We began with an antibody Fv sitting against a largely helical face of its target, a DUF739 family protein from Negativicutes.

The target sequence was: MTNSQELEIQLVRKRKSKKALANALCISEMALSNKMKGKSEFKASEISRTATFLDLTRDERDSIFFAC

The starting design, numbered sequentially along each chain, was: VH: QVQLVESGGGVVRPGRSLRLSCAASGFTDDDNQMNWVRQAPGKGLEWVAYIGDFLGPTYYRDSVKGRFTISRDDSKNTLYLQMNSLRTEDTAVYYCAREVVLELSSGGDGLAMEVWGLGTTVTVSS VL: DIVMTQSPLSLSVTPGEPASISCRSSQSLLQSKDYNDLDWYLQKPGHSPQLLIYLASNRASGVPDRFSGSGSGTEYTLKISRVEAEDVGVYYCMQILQLPFTFGQGTKLEIK

This is the structural model for those sequences.
């Protein structure tokens, strides 16, 4: 289960746009929005790419994608 | 062409409230991070508040926390600053500014406040 | 909060001569690989601020190439290779590494 609030907080802290993340994941902004709204899930490759793109620590990644 | 137009400024006594509006038009970019920046008469620029693009997390300078609220209505393309319990030190020109995704010469993307409104003046005096 | 310190606070320049404005931050503005989160603004008399340089060294659209930015970490410089009359105003650096965003005090540039 994705914590989209924490994901957006990381985007703000790292000064990255939603557009830039979508590009890093090779998906559209609409597809990213759907994943952030919980309408679809992040794939394992997308979780990995997000962590690399935002330079997340393991704790930060787990807080976003593996909170439960 | 992109445009931001502020309104809602005025002259009020300390302790009163004002709501500033910032109407946006011409933007095709889906990223919508917005800021309020103010400038007291004869003084420098001072950042006031930020609202994020998607879920809209909000951030404030310490001196306005609890008194000011940044918000927006995406259906109206309008940013707001609700200013309560106004003080004389809140006297300033208030600008709204929109962050724009800009390409770096190195090929990456960055965010910067490229688009600014003309400002609206708030005067708080007895 | 990150404190931004500009020098000089006032600069009087003969047209055609170079100008240089420094900005120092209380901590490094290096966000991630190759990103220095420092922007430069010009506020001309009677106008709203105008973005000049973003992320230390990138010129904003429409900004003449006589403006350049450099620096990394805690030290940043804005240079104008040949000052023109239209360059009069107050120059601000601003860190965008973290909220709350903070500006330098401003540098007033005047023509002799």
């Amino acid at each position: 289960m994705t914590n989209s609030q924490e994901l957006e907080i990381q985007l703000v802290r790292k000064r990255k746009s939603k557009k830039a993340l979508a590009n890093a994941l090779c998906i559209s902004e609409m597809a990213l929005s759907n994943k952030m709204k919980g309408k679809s899930e992040f794939k394992a490759s997308e979780i990995s790419r997000t962590a690399t793109f935002l330079d997340l620590t393991r704790d930060e990644r787990d807080s976003i994608f593996f909170a439960c | 062409q992109v445009q931001l137009v502020e309104s809602g400024g005025g002259v009020v006594r300390p302790g009163r409230s004002l709501r500033l509006s910032c109407a946006a038009s011409g933007f095709t970019d889906d990223d919508n991070q917005m800021n309020w920046v103010r400038q007291a008469p004869g003084k420098g620029l001072e950042w006031v508040a930020y609202i994020g693009d998607f879920l809209g997390p909000t951030y404030y300078r310490d001196s306005v926390k609890g008194r000011f609220t940044i918000s927006r209505d995406d259906s109206k393309n309008t940013l707001y600053l609700q200013m309560n319990s106004l003080r004389t030190e809140d006297t300033a020109v208030y600008y709204c500014a929109r962050e724009v995704v800009l390409e770096l010469s190195s090929g990456g993307d960055g965010l910067a406040m490229e688009v600014w409104g003309l400002g609206t003046t708030v005067t708080v005096s007895s | 909060d990150i404190v931004m310190t500009q020098s000089p606070l006032s600069l009087s320049v003969t047209p055609g001569e170079p100008a240089s404005i420094s900005c120092r931050s209380s901590q490094s503005l290096l966000q991630s690989k190759d990103y220095n989160d420092l922007d430069w603004y010009l506020q001309k008399p009677g106008h709203s601020p105008q973005l000049l340089i973003y992320l230390a060294s990138n010129r904003a659209s429409g900004v003449p190439d006589r403006f350049s930015g450099s620096g990394s970490g805690t030290e940043y410089t804005l240079k104008i290779s040949r000052v023109e009359a239209e360059d009069v105003g107050v120059y601000y650096c601003m860190q965008i590494l973290q909220l709350p965003f903070t500006f330098g005090q401003g540098t007033k540039l005047e023509i002799k």

All structures and binding effects here were computed, and none was tested by experiment.

CDR-H2 lay along the target helix carrying E8 and V12, with several backbone hydrogen bonds to E8. Heavy-chain D30 and D53 formed salt bridges with target K18. CDR-H3 and CDR-L3 met around R15, in a target loop, where heavy-chain E99 supplied the opposite charge. This design was our first baseline, the best so far, on which a variant was built and against which it was judged.

The first substitution, light-chain Q31F, replaced a CDR-L1 glutamine that grazed target K14 and R15. The predicted outcome was a large loss of binding. The variant could not be placed reliably on the target, and such faint original contacts did not explain why.

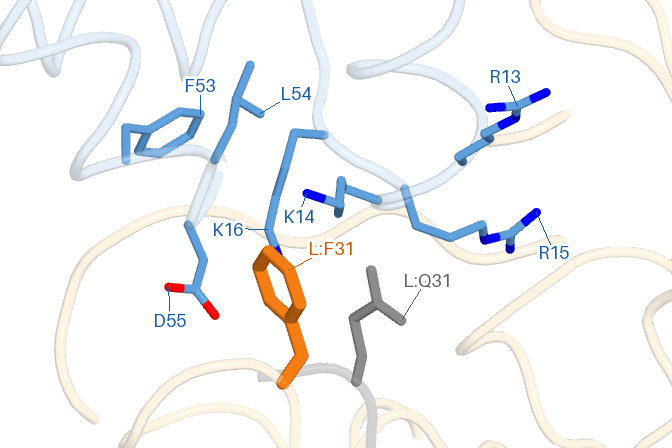
Light-chain Q31F near target R13 through K16, with the old side chain gray, the new one orange and target residues blue. Here and below, any dashes link polar atoms that lie close in one sampled model; the text goes by what most predictions agree on, which may be fewer bonds.

Heavy-chain G56L added a side chain where the CDR-H2 backbone hydrogen-bonded to target E8. In modeled binding, this variant fell far short of the baseline. No dependable pose emerged. Glycine allows backbone shapes that leucine resists, so the loop may have needed that freedom.

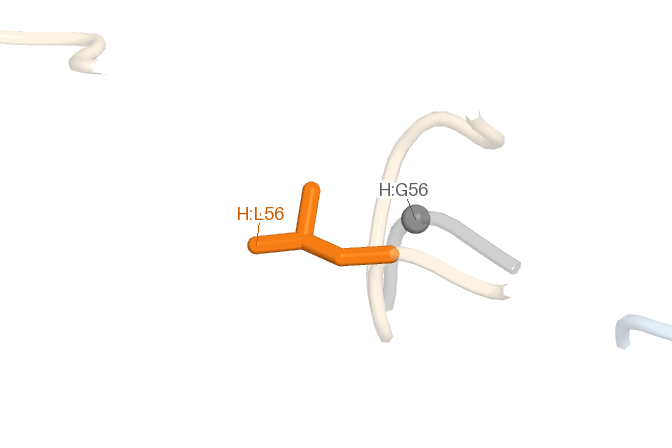
Heavy-chain G56L, with no target residue close enough to draw.

Next door, heavy-chain L55Q changed a leucine that rested against target S4 and Q5 and bonded to E8 through its backbone. It was predicted to reduce affinity sharply. The complex was left uncertain, perhaps because a polar amide could not replace leucine's nonpolar packing.

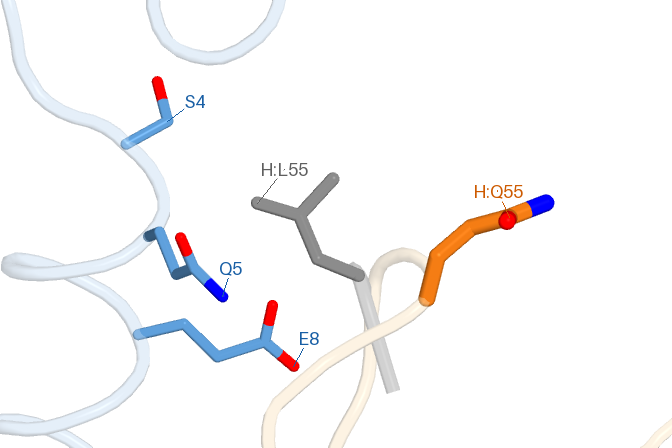
Heavy-chain L55Q with target S4, Q5 and E8.

In CDR-H3, heavy-chain L111P replaced a leucine lying against target R15 and S17. The computed result was a severe loss, with no trustworthy placement. Proline restricts the backbone and lacks an amide hydrogen, so it may have distorted the loop beside R15.

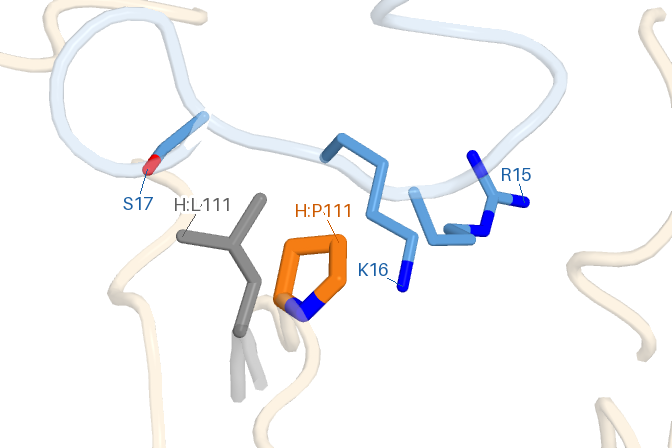
Heavy-chain L111P with target R15, K16 and S17.

Heavy-chain F54L exchanged a CDR-H2 residue whose ring touched target M36 and K37 and whose backbone bonded to E8. This variant far outperformed the baseline in predicted binding and was carried forward. Leucine kept those contacts and added target S33. Nearby, heavy-chain D30 gained a backbone hydrogen bond to target K18 and contact with E29, while heavy-chain D31 settled against K18. The smaller, still hydrophobic side chain probably let both loops seat more closely.

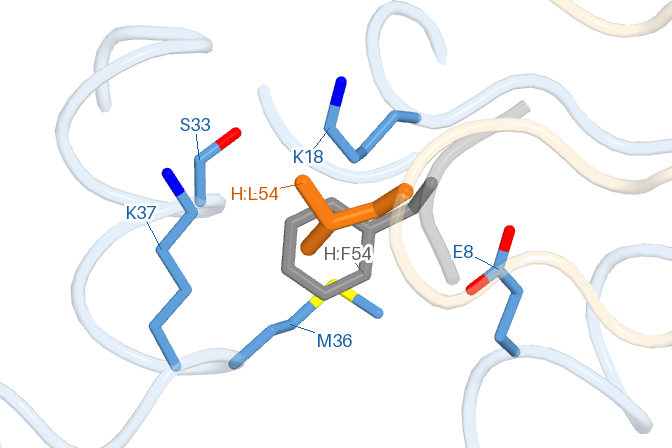
Heavy-chain F54L with target E8, K18, S33, M36 and K37.

On that new baseline, heavy-chain L55N revisited the leucine contacting target S4, Q5 and E8. The substitution was predicted to weaken affinity greatly, and it gave no reliable pose. Both amides had now fared badly here, suggesting a need for nonpolar bulk.

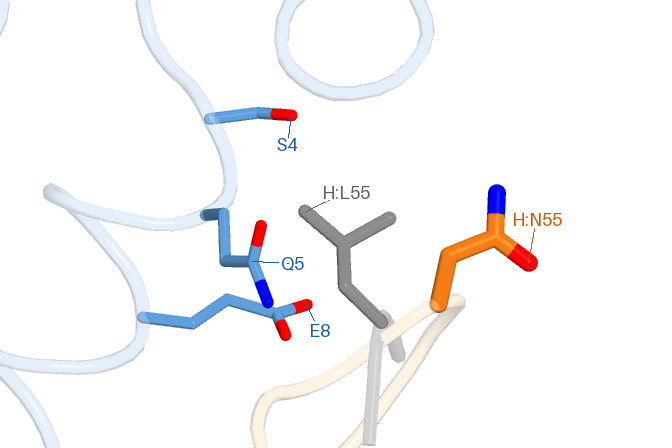
Heavy-chain L55N with target S4, Q5 and E8.

Heavy-chain Y50S removed a CDR-H2 ring that leaned on target V12. The modeled effect on binding was a large loss. No clear arrangement emerged, but serine was plausibly too small and polar to cover the valine.

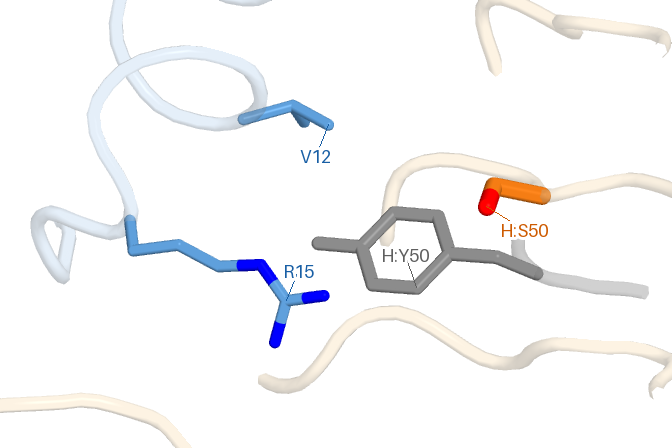
Heavy-chain Y50S with target V12 and R15.

Heavy-chain Y50I put a branched hydrophobic residue in place of that same tyrosine against target V12. Its predicted binding trailed far behind the baseline. Isoleucine still touched V12, but contacts shifted elsewhere. Heavy-chain D30 and D31 lost hydrogen bonds to target K18, although D31 gained a salt bridge to it, and heavy-chain D53 came close to the like-charged target E8. Taken with serine, this suggested that tyrosine's size and shape mattered beyond hydrophobicity alone.

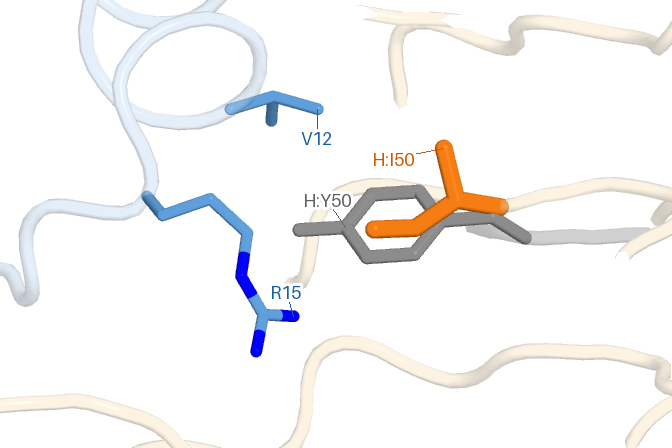
Heavy-chain Y50I with target V12 and R15.

In CDR-L3, light-chain F101M replaced a ring that had packed against target R15. Affinity was predicted to drop steeply, and the variant's placement was uncertain. Flexible methionine may have been a poor substitute for a rigid ring beside the arginine.

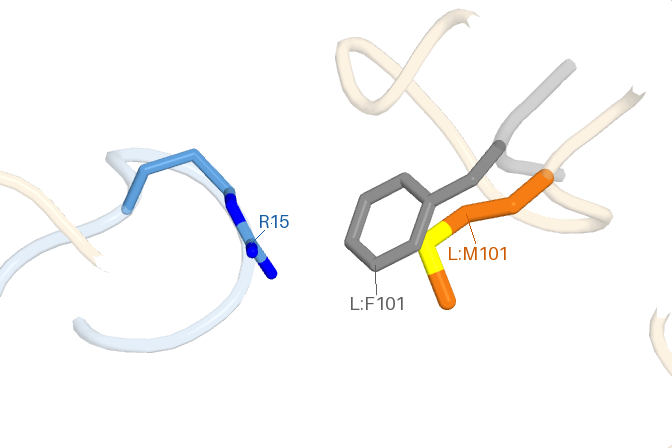
Light-chain F101M with target R15.

Light-chain D37Y changed a CDR-L1 aspartate that only brushed target R15. The predicted outcome was an improvement, so it joined heavy-chain F54L in the baseline. Tyrosine lay against R15, and light-chain D34 gained a salt bridge with target K16. Since heavy-chain E99 already paired with the arginine's charge, an aromatic surface was probably more useful than a second acid.

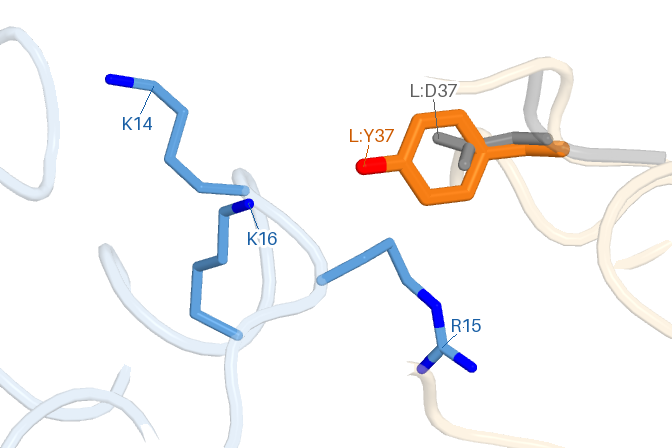
Light-chain D37Y with target K14, R15 and K16.

Heavy-chain V101Y enlarged a CDR-H3 residue that scarcely reached target S17 and K19. The variant underperformed the baseline in computed binding. Yet tyrosine contacted target K19 and A20 and hydrogen-bonded to N23, and heavy-chain D109 also reached A20. Heavy-chain D31 lost its packing against target K18, which may have mattered, though the contacts did not clearly explain the decline.

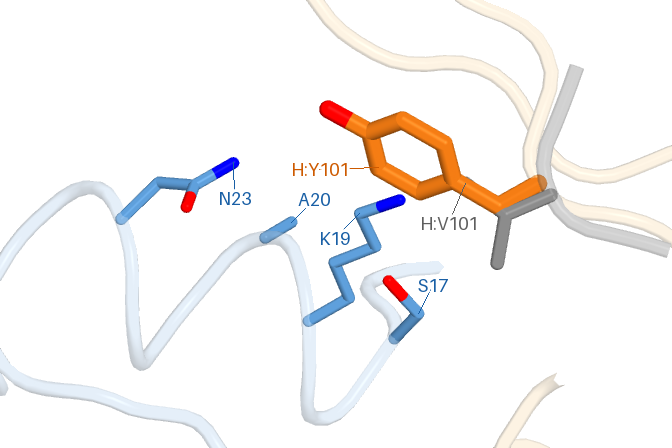
Heavy-chain V101Y with target S17, K19, A20 and N23.

Heavy-chain D53K reversed the charge of a CDR-H2 residue that made a salt bridge with target K18 and a backbone hydrogen bond to E8. It was predicted to reduce affinity drastically, and no convincing pose remained. Lysine presumably turned attraction to K18 into repulsion.

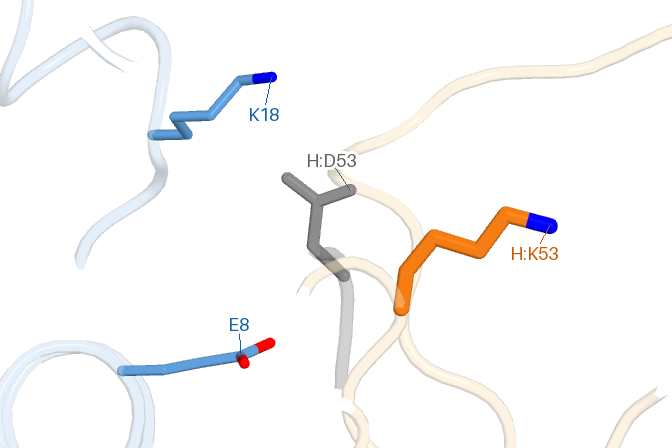
Heavy-chain D53K with target E8 and K18.

Further along that loop, heavy-chain P57V replaced a proline resting on target E8. The result was essentially no change in predicted binding, and the baseline stood. Valine kept that contact, reached target I9 and made a backbone hydrogen bond to E8, while heavy-chain D53 lost its own. The gains and the loss may have canceled.

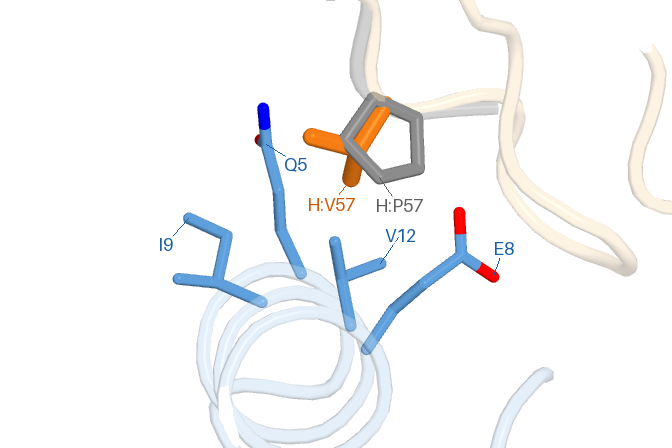
Heavy-chain P57V with target Q5, E8, I9 and V12.

Light-chain I96V shortened a CDR-L3 residue that held target R15 by both packing and a backbone hydrogen bond. Its modeled binding roughly paralleled the baseline, and it was not kept. The packing disappeared but the bond survived, suggesting that the extra carbon contributed little.

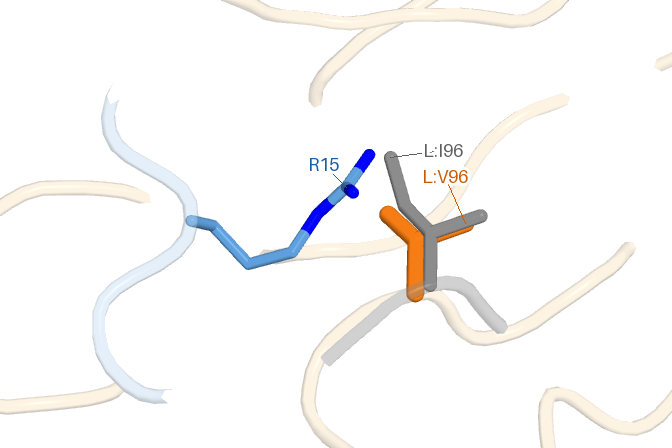
Light-chain I96V with target R15.

Light-chain L97Q made the neighboring residue polar, where leucine had skimmed target R13 and R15. It was predicted to leave affinity about the same, so the baseline stayed. Glutamine kept only a faint contact with R13, consistent with a tolerant position at the rim.

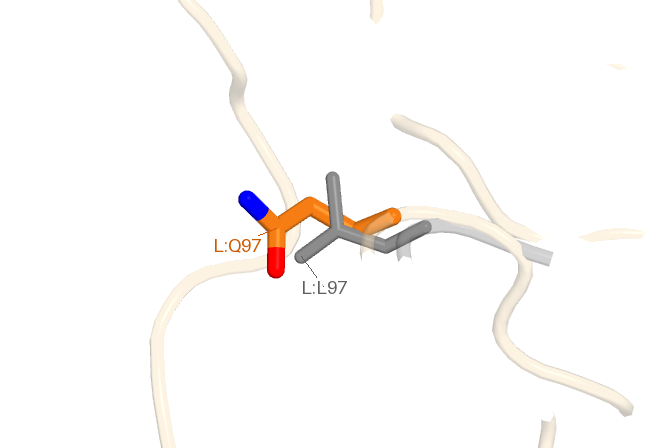
Light-chain L97Q, with no target residue close enough to draw.

Light-chain F101V returned to the CDR-L3 phenylalanine, which in this baseline touched target R15 only lightly. The computed outcome was a large loss of binding. Valine made no consistent target contact, and heavy-chain L111 lost both its packing and its backbone hydrogen bond to R15. Together with methionine, this suggested that the ring supported the residues surrounding the arginine.

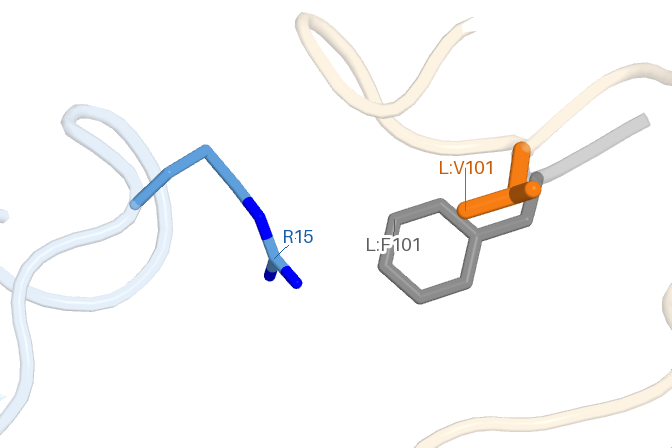
Light-chain F101V with target R15.

The best design overall carried heavy-chain F54L and light-chain D37Y. It was predicted to bind far better than the start, with moderate confidence in its modeled interface.

Its sequence was: VH: QVQLVESGGGVVRPGRSLRLSCAASGFTDDDNQMNWVRQAPGKGLEWVAYIGDLLGPTYYRDSVKGRFTISRDDSKNTLYLQMNSLRTEDTAVYYCAREVVLELSSGGDGLAMEVWGLGTTVTVSS VL: DIVMTQSPLSLSVTPGEPASISCRSSQSLLQSKDYNYLDWYLQKPGHSPQLLIYLASNRASGVPDRFSGSGSGTEYTLKISRVEAEDVGVYYCMQILQLPFTFGQGTKLEIK

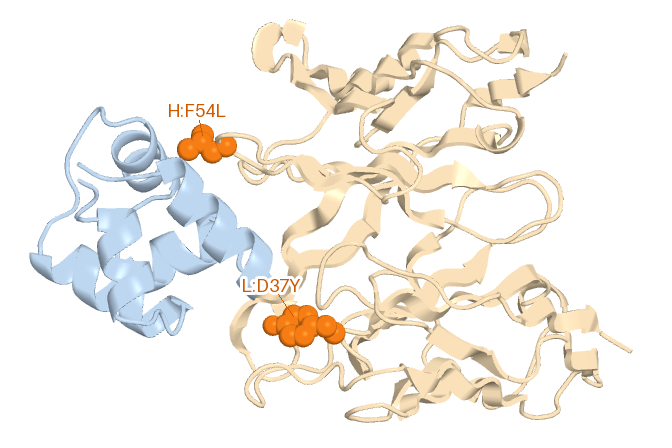
The whole final complex, with the target pale blue, the binder pale orange, and the heavy-chain F54L and light-chain D37Y side chains as orange spheres.

So what did this target want from a binder? Around target E8 and V12, the predictions favored a CDR-H2 that offered backbone hydrogen bonds and well-fitted packing: on the heavy chain, tyrosine at 50, leucine over phenylalanine at 54, leucine at 55 and glycine at 56, with an acid at 53 facing target K18. Around target R15, they favored the charge of heavy-chain E99, the packing of heavy-chain L111, and aromatic rings at light-chain 37 and 101. Heavy-chain 57 and light-chain 96 and 97 each tolerated the one substitution tried.

The predictions argued against amides at heavy-chain 55, a positive charge at heavy-chain 53, proline at heavy-chain 111, and losing the rings at heavy-chain 50 or light-chain 101. They also disfavored added bulk at heavy-chain 56, light-chain 31 and heavy-chain 101, even though the last of these brought new contacts.